# Editing an antibody Fv against a PABC domain

Our target is the PABC domain of polyadenylate-binding protein 3 from Arabidopsis thaliana.

Target sequence: PISKLTSSLASASPADRTRMLGEQLYPLVERHEPLHVAKVTGMLLEMDQAEILHLMESPEALKSKVSEALDVLRLSVD

Starting Fv, with VH and VL each numbered sequentially: VH: QITLKESGPTLVKPTQTLTLTCTFSGFSLSTSDLDISWIRQPPGKALEWLALIFSNDYVVNNPSLKSRLTVTKDTSKNQVVLTMTNMDPVDTATYYCARVVGIFNFDYWGQGTLVTVSS VL: DIQMTQSPSSLSTSVGDRVTITCRASQGISSYLAWYQQKPGKAPKLLIYEASTLYSGVASRFSGSGSGTDFTFTISSLQPEDVATYFCQQGNNDDPTFGQGTKLEIK

Predicted complex (target, then binder):
């Protein structure tokens, strides 16, 4: 649950927060993008914690953000 | 121009822990969005991807090696560090760090460092 | 994981010849395939990404094609400096894997 996650995040180091958020976000991203889960998850973790938590509770917002991340990844090769 | 260089021991005994460092020049990890992978190549064999660390410290490891790998970043030293536990002679390989662009394309590579695991 | 199988494992041919190397994925990888050149004692060099897009600064005699499971790498006219091992790499998932390579030599 988000409330337990929020409590744990409050006491965690910055690196631990990224890991904890990533572990929770990864399976949610996988529902929308089963192939490039790690790359999309890594990109989404650049957002503010509040926005990441919002995405965990809003499937439509998450789907939109996953699509945006994929577009950026496809255009970022030199 | 970014330059990557791997450093660490060249000889490791079985069961020991390997620590390798990838050092960057020409760019700063604290000011650049660099995603870095560790990749190894046993002599005469195919390359094997080991791990990816994102600019924000999120790490993804090769699932077959996940329990043995730790990847961290030290932005103050402009370094990415790979630690691999319980080394075995089959882990003898040239180890590379490389920049990741887009979806798993490796465009800048370090020169590589050969690590031999033997008694 | 997704296994990448290259054919042939080695090839010996003449300067000016057209060279064709194939790569087969054990499952569909769309177009998420890259080709690399590796000379002895050196790090790999990215030549082609997304199956057919030439990486910046790479000679136009190199090309790639394919999608799904079957991919082809071509050197239109072999040059002496092209002696190397060439290998494919899939990036379709979070566990990129590499082909075993094709060693290219000049007769």
């Amino acid at each position: 649950p988000i409330s337990k996650l929020t409590s744990s995040l409050a006491s965690a180091s910055p690196a631990d927060r990224t890991r904890m958020l990533g572990e929770q976000l990864y399976p949610l991203v996988e529902r929308h993008e089963p192939l490039h889960v790690a790359k999309v998850t890594g990109m989404l973790l650049e957002m503010d914690q509040a926005e990441i938590l919002h995405l965990m509770e809003s499937p439509e917002a998450l789907k939109s953000k996953v699509s945006e991340a994929l577009d950026v990844l496809r255009l970022s090769v030199d | 121009q970014i330059t990557l260089k791997e450093s660490g021991p060249t000889l490791v005994k079985p069961t020991q822990t390997l620590t390798l460092t990838c050092t960057f020049s020409g760019f700063s990890l604290s000011t650049s969005d660099l995603d870095i992978s560790w990749i190894r190549q046993p002599p005469g064999k195919a390359l094997e991807w080991l791990a990816l660390i994102f600019s924000n410290d999120y790490v993804v490891n090769n699932p077959s090696l996940k329990s043995r790998l730790t990847v961290t970043k030290d932005t103050s030293k402009n370094q990415v560090v790979l630690t691999m536990t319980n080394m075995d002679p089959v882990d003898t390989a040239t180890y590379y760090c490389a920049r990741v662009v887009g979806i798993f394309n490796f465009d800048y590579w370090g020169q590589g460092t050969l690590v031999t695991v033997s008694s | 994981d997704i296994q990448m199988t290259q054919s042939p494992s080695s090839l010996s041919t003449s300067v000016g010849d057209r060279v064709t190397i194939t790569c087969r994925a054990s499952q569909g990888i769309s177009s998420y395939l890259a080709w690399y050149q590796q000379k002895p004692g050196k790090a790999p060099k990215l030549l082609i990404y997304e199956a057919s897009t030439l990486y910046s600064g790479v000679a136009s005699r190199f090309s790639g094609s394919g999608s799904g499971t079957d991919f082809t790498f071509t050197i239109s006219s072999l040059q002496p400096e092209d002696v190397a091992t060439y290998f494919c790499q899939q990036g379709n998932n979070d566990d990129p894997t590499f082909g075993q390579g094709t060693k290219l030599e000049i007769k």

Every structure and binding effect here is computed rather than measured, so any of them may be mistaken.

## The heavy-chain loops and their light-chain neighbours

We begin with VH N105I, in CDR-H3. Honestly, this mutant looks like a wash in predicted binding. The asparagine only grazes target V77, and isoleucine settles against it, a sensible hydrophobic pairing that brings no clear gain here. The starting Fv remains the template, meaning the best design so far, on which each new one is built and judged.

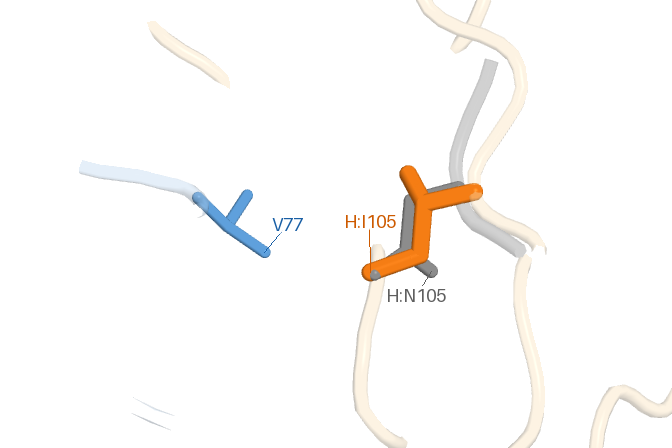
VH N105I beside target V77, with the old side chain gray, the new one orange and target residues blue. Each close-up shows one of several predicted models, with close polar atoms joined by dashes; only those that persist from model to model count as bonds in the text.

If the binder takes on VH D35W/Y58T/G102V, its predicted engagement with the target is severely impaired. In the template, VH D35 forms a salt bridge with target K39, VH Y58 lies across target G22, T41, G42 and L45, and the VH G102 backbone hydrogen-bonds to target K39 and S76. The mutant cannot be placed reliably. Losing a charge and a broad ring could both hurt, but we cannot divide the blame.

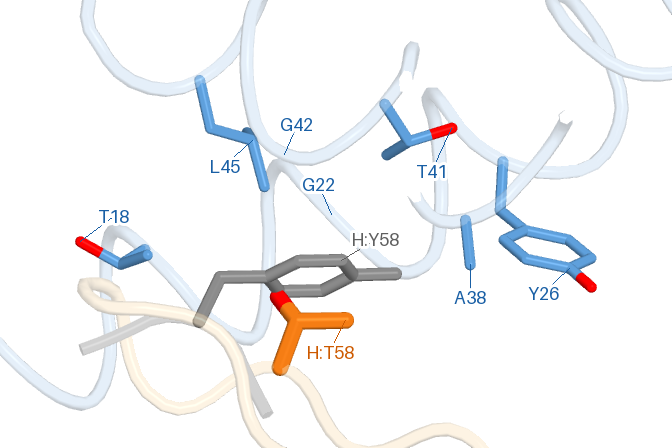
VH Y58T, with target residues including G22, T41, G42 and L45.

Per the model, VL Y55F probably does not alter affinity. This CDR-L2 tyrosine rests against target D78, which phenylalanine hardly reaches. The hydroxyl seems dispensable, and we keep the template.

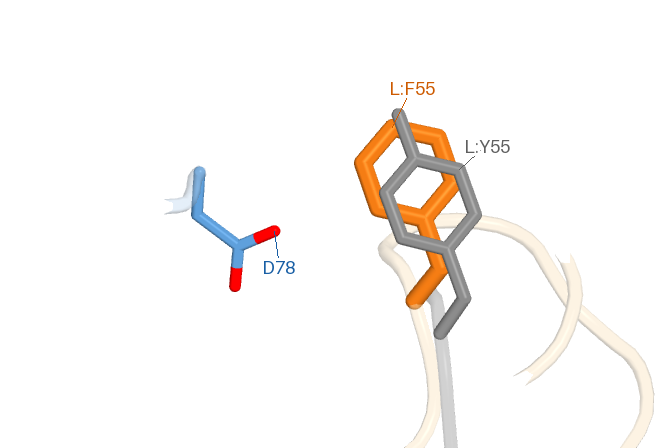
VL Y55F beside target D78.

The VL Y32W/D94I mutant looks like a big step backward in the prediction. VL Y32, in CDR-L1, touches target H36 and hydrogen-bonds to target R74. VL D94, in CDR-L3, hydrogen-bonds to target Y26 and the backbone of target V37 and A38. An isoleucine side chain cannot make those bonds, though with no trustworthy structure the tryptophan is a suspect too.

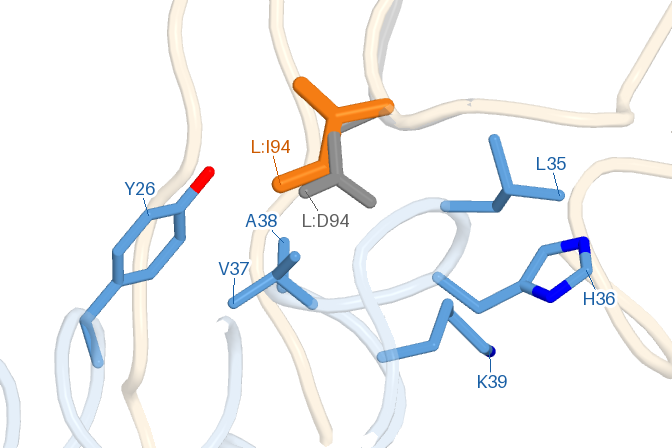
VL D94I laid onto the earlier design's pose, with target Y26 and L35 through K39.

With VH F54L/VL D94R, engagement is expected to be impaired. The VH F54 ring, in CDR-H2, covers target K39 and G42, and where the replacements sit is uncertain. Leucine gives up that flat surface, while arginine reverses the charge beside the target backbone. Either could account for the loss.

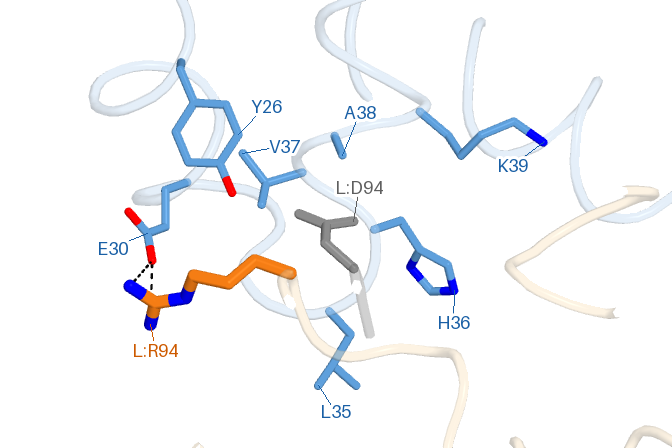
VL D94R, with target Y26, E30 and L35 through K39.

Per the model, VH I103Q probably lowers affinity. This CDR-H3 isoleucine nestles against target H36 and L73, and the glutamine variant finds no dependable binding geometry. Since the edit comes alone, we can reasonably infer that this spot prefers a hydrophobic side chain to a polar amide.

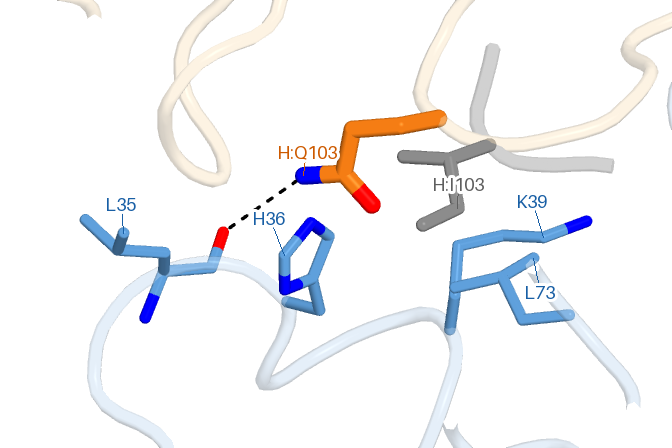
VH I103Q among target L35, H36, K39 and L73.

Honestly, VH G102E looks like a draw in computed binding. Glycine's backbone bonds to target K39 and S76 give way to glancing contacts, and VH S55 loses its bond to target E46. Meanwhile target V77 trades VH V101 for VH I103, VL Y32 and VL E50. The gains may offset the losses, and the template keeps glycine.

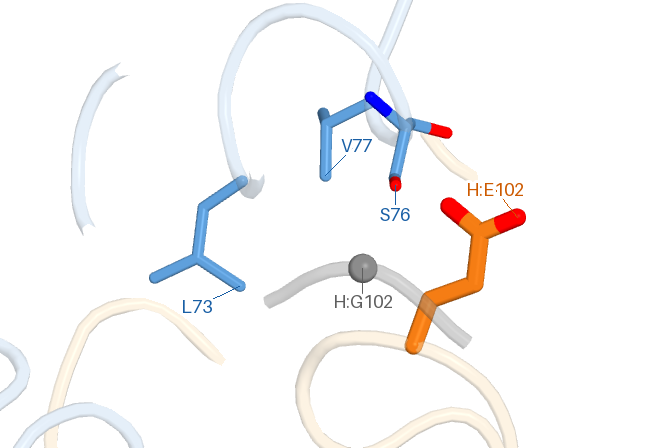
VH G102E near target L73, S76 and V77.

If the binder takes on VH V100A/VL D94E, its modelled engagement will likely suffer. VH V100 only brushes target K39, and the new side chains cannot be located with confidence. Glutamate keeps the charge of VL D94 but adds a carbon, which may spoil its hydrogen-bond geometry. Alternatively, alanine may support CDR-H3 less well.

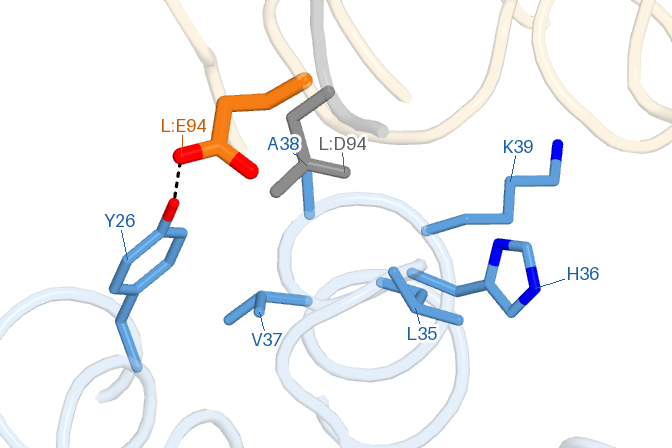
VL D94E, with target Y26 and L35 through K39.

According to the model, VH Y58F/I103L probably leaves affinity where it is. VH F58 keeps the ring against target G22, T41 and L45 but lets go of G42. VH L103 holds target H36 and L73 and also reaches K39. Elsewhere, VL N93 meets target L35, while the bond from VH S55 to target E46 disappears. These conservative edits seem tolerated together, but we do not adopt this design.

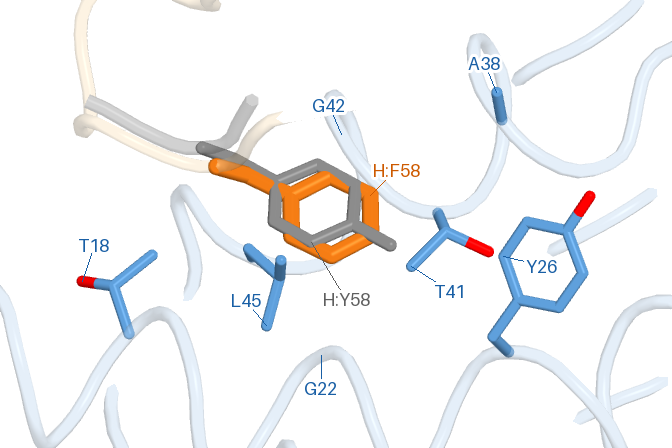
VH Y58F, with target residues including G22, T41, G42 and L45.

The VH Y58W mutant looks like a wash in the prediction. Tryptophan covers the same helical patch as this CDR-H2 tyrosine and extends to target R19. Target G22 and G42 have no side chains, which plausibly leaves room for a flat ring, yet the larger ring earns nothing extra.

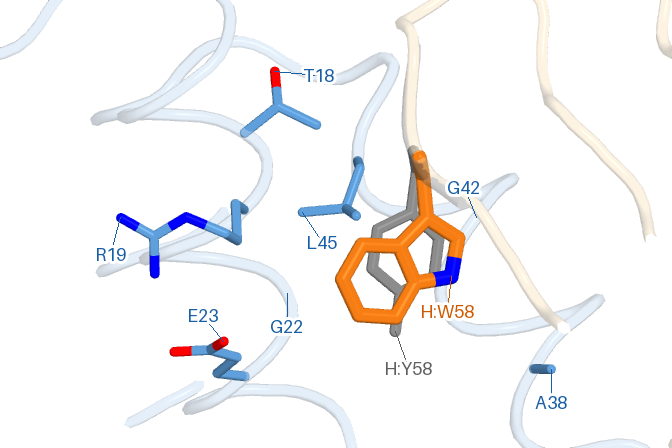
VH Y58W, with target residues including R19, G22, G42 and L45.

Give the binder VH D107Y, and its engagement is expected to be preserved. This CDR-H3 aspartate sits near target D78, so tyrosine, which just skims target S76 and D78, removes a possible repulsion. However, VH F104 parts from target K39, VL Y49 from target V77, and VL Y32 loses its bond to target R74. Those losses may cancel any relief, and our template is still the starting Fv.

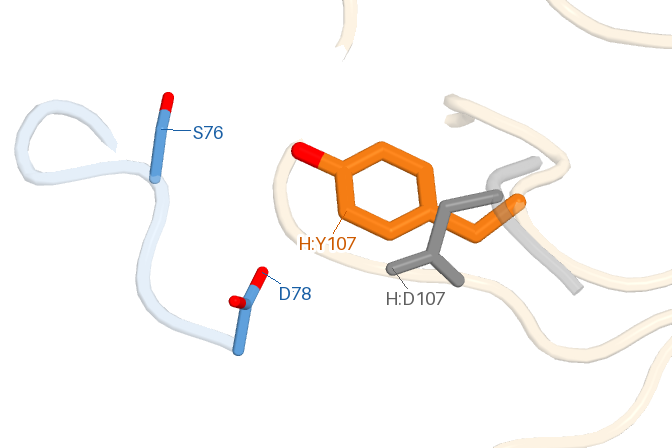
VH D107Y near target S76 and D78.

## Around target H36, L73 and V77

Per the model, VL G91N probably boosts affinity. At this CDR-L3 position, glycine and asparagine alike make only marginal contact with target H36, so the contacts do not explain the gain. Perhaps replacing a flexible glycine steadies the loop. This design becomes the template.

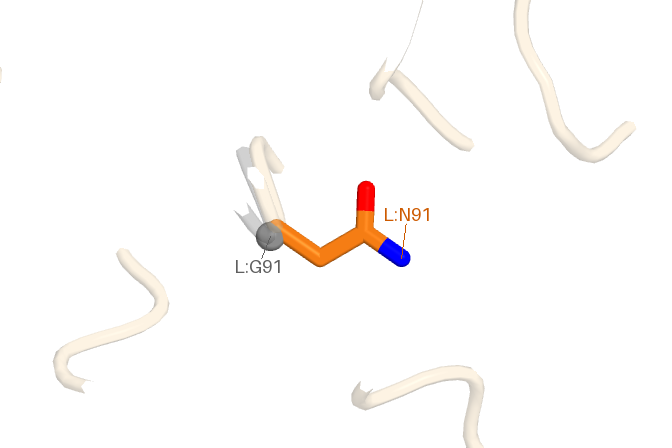
VL G91N, with no target residue close enough to be drawn.

Honestly, the VH I103L/N105I mutant looks like a large improvement in predicted binding. VH L103 keeps the contacts with target H36 and L73, and VH I105 presses against target V77, which asparagine scarcely reaches. VL N93 also picks up target L35, and VL D94 gains a hydrogen bond to the backbone of target K39.

Remember that we have met both edits in designs that made no difference. They may need each other to cover this hydrophobic surface, or they may depend on VL N91; these comparisons cannot tell us which. Both join the template.

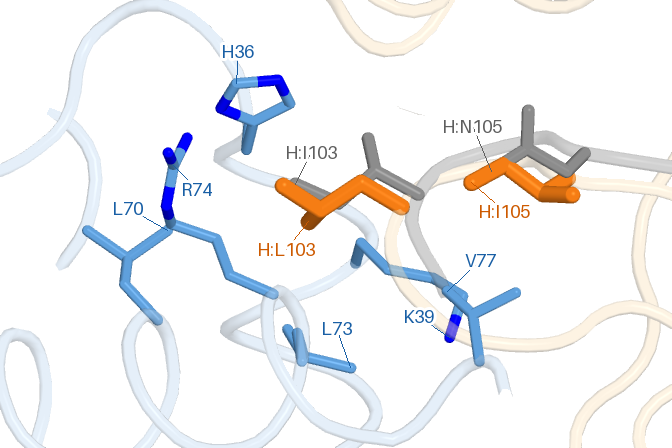
VH I103L/N105I, with target residues including H36, L73 and V77.

## The helical face around target G42 and K39

If the binder takes on VH D57G/Y58W/F104W, its predicted engagement is enhanced. VH position 57, in CDR-H2, makes no lasting target contact before or after. VH W58 spreads beyond the tyrosine's patch to target T18, Y26 and A38, while VH W104 leans on target K39 as phenylalanine does. It is tempting to credit the wider footprint, but this design isolates none of its edits. All three go into the template.

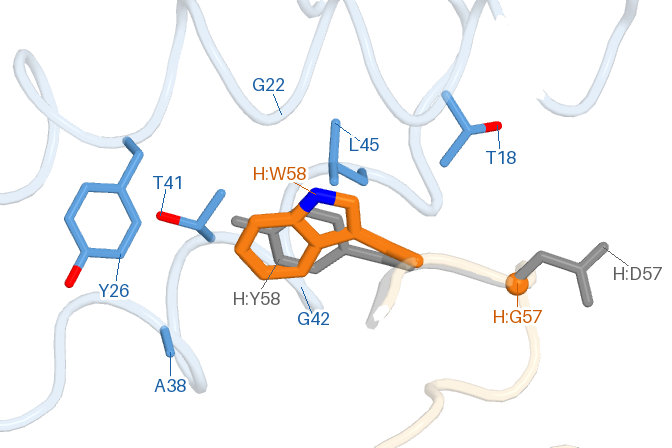
VH D57G/Y58W, with target residues including T18, G22, Y26, A38 and L45.

Per the model, VH G102V/W104N probably lowers affinity sharply. Valine touches target V77 but lacks glycine's backbone bond to target K39, and asparagine abandons the ring's contact with that lysine. VH V101 and I105 also come away from target V77, and VL Y32 from target H36. This suggests a wider disturbance around CDR-H3, which either edit might cause. We keep neither.

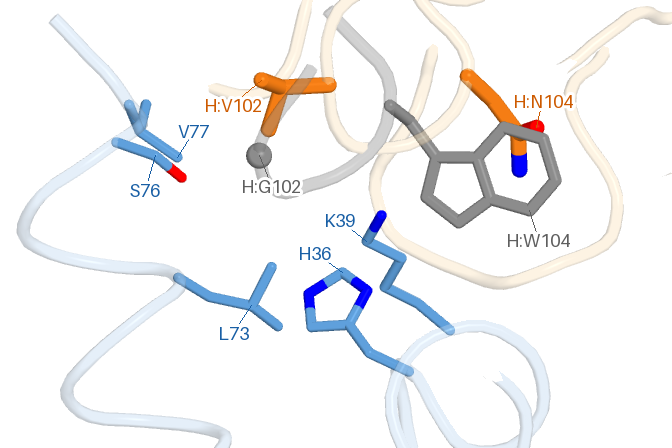
VH G102V/W104N among target H36, K39, L73, S76 and V77.

The VH W58Y mutant looks like a step forward in the prediction. Tyrosine gives up target T18, Y26 and A38 and retains G22, T41, G42 and L45, so a wider footprint need not be a better one. The contacts do not reveal why tyrosine is preferred in this background. We can infer, though, that the earlier gain comes from VH D57G, F104W or both. The template takes tyrosine back.

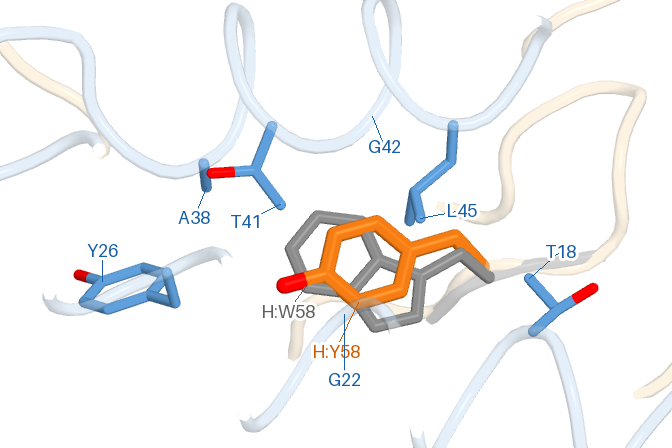
VH W58Y, with target residues including G22, T41, G42 and L45.

## CDR-L3 and CDR-H1

With VL N93H, engagement is expected to weaken. Asparagine and histidine both lie against target L35, so the contacts offer no explanation. The bulkier ring may suit CDR-L3 less well, and the template keeps asparagine.

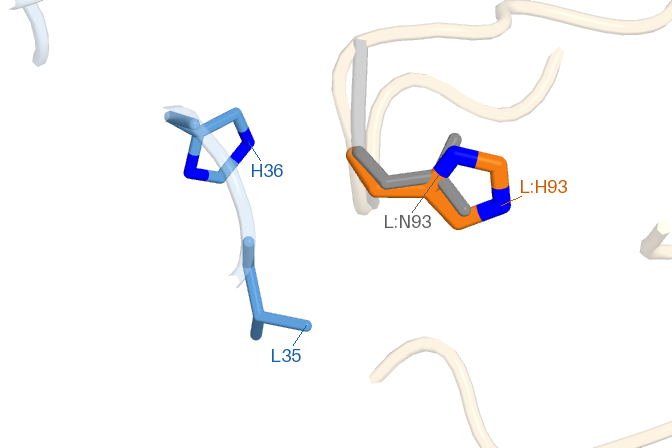
VL N93H beside target L35 and H36.

Per the model, VH L34I probably does not change affinity. Neither side chain at this CDR-H1 position stays in touch with the target, and the two are alike in size and hydrophobicity, which fits a neutral result. The template stands.

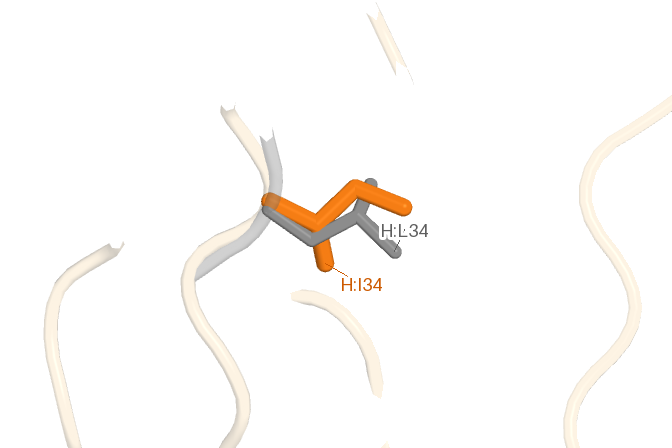
VH L34I, with no target residue near enough to be drawn.

## The interface as a whole

The best design of the series carries VH D57G/I103L/F104W/N105I and VL G91N. It is predicted to bind far better than the starting Fv, and its interface is modelled with confidence.

Its sequence: VH: QITLKESGPTLVKPTQTLTLTCTFSGFSLSTSDLDISWIRQPPGKALEWLALIFSNGYVVNNPSLKSRLTVTKDTSKNQVVLTMTNMDPVDTATYYCARVVGLWIFDYWGQGTLVTVSS VL: DIQMTQSPSSLSTSVGDRVTITCRASQGISSYLAWYQQKPGKAPKLLIYEASTLYSGVASRFSGSGSGTDFTFTISSLQPEDVATYFCQQNNNDDPTFGQGTKLEIK

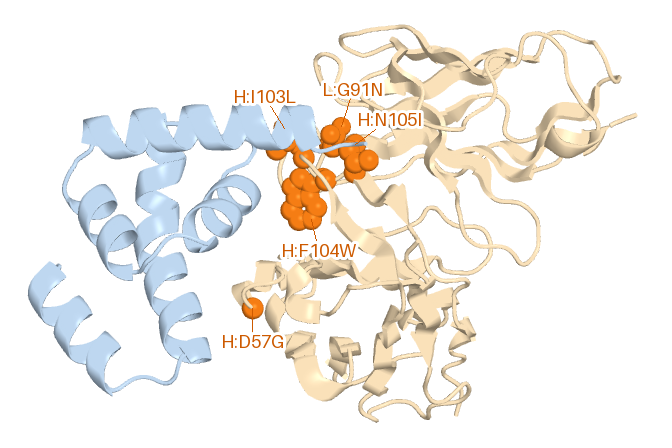
The whole final complex, with the target pale blue, the binder pale orange and side chains that differ from the start as orange spheres.

So what does this target want? Around target K39, the predictions favor an acidic partner at VH 35, aromatic rings at VH 54 and 104, and a backbone hydrogen bond from VH G102, although the support comes mostly from combined edits. On the shallow patch around target G22 and G42, they favor an aromatic at VH 58, where tyrosine matches or beats tryptophan. Nearby, the small polar VH S55 and N56 hydrogen-bond to target E46.

Against target H36, L73 and V77, the predictions favor aliphatic side chains, best as leucine at VH 103 together with isoleucine at VH 105. Along target L35 through A38, they favor a polar CDR-L3, with asparagines at VL 91 to 93 and aspartate at VL 94.

They argue against glutamine at VH 103 and histidine at VL 93. More tentatively, they discourage replacing VL D94, putting valine at VH 102, or removing the acid at VH 35 or the rings at VH 54, 58 and 104. Every design that does so fares worse, though always with another edit alongside.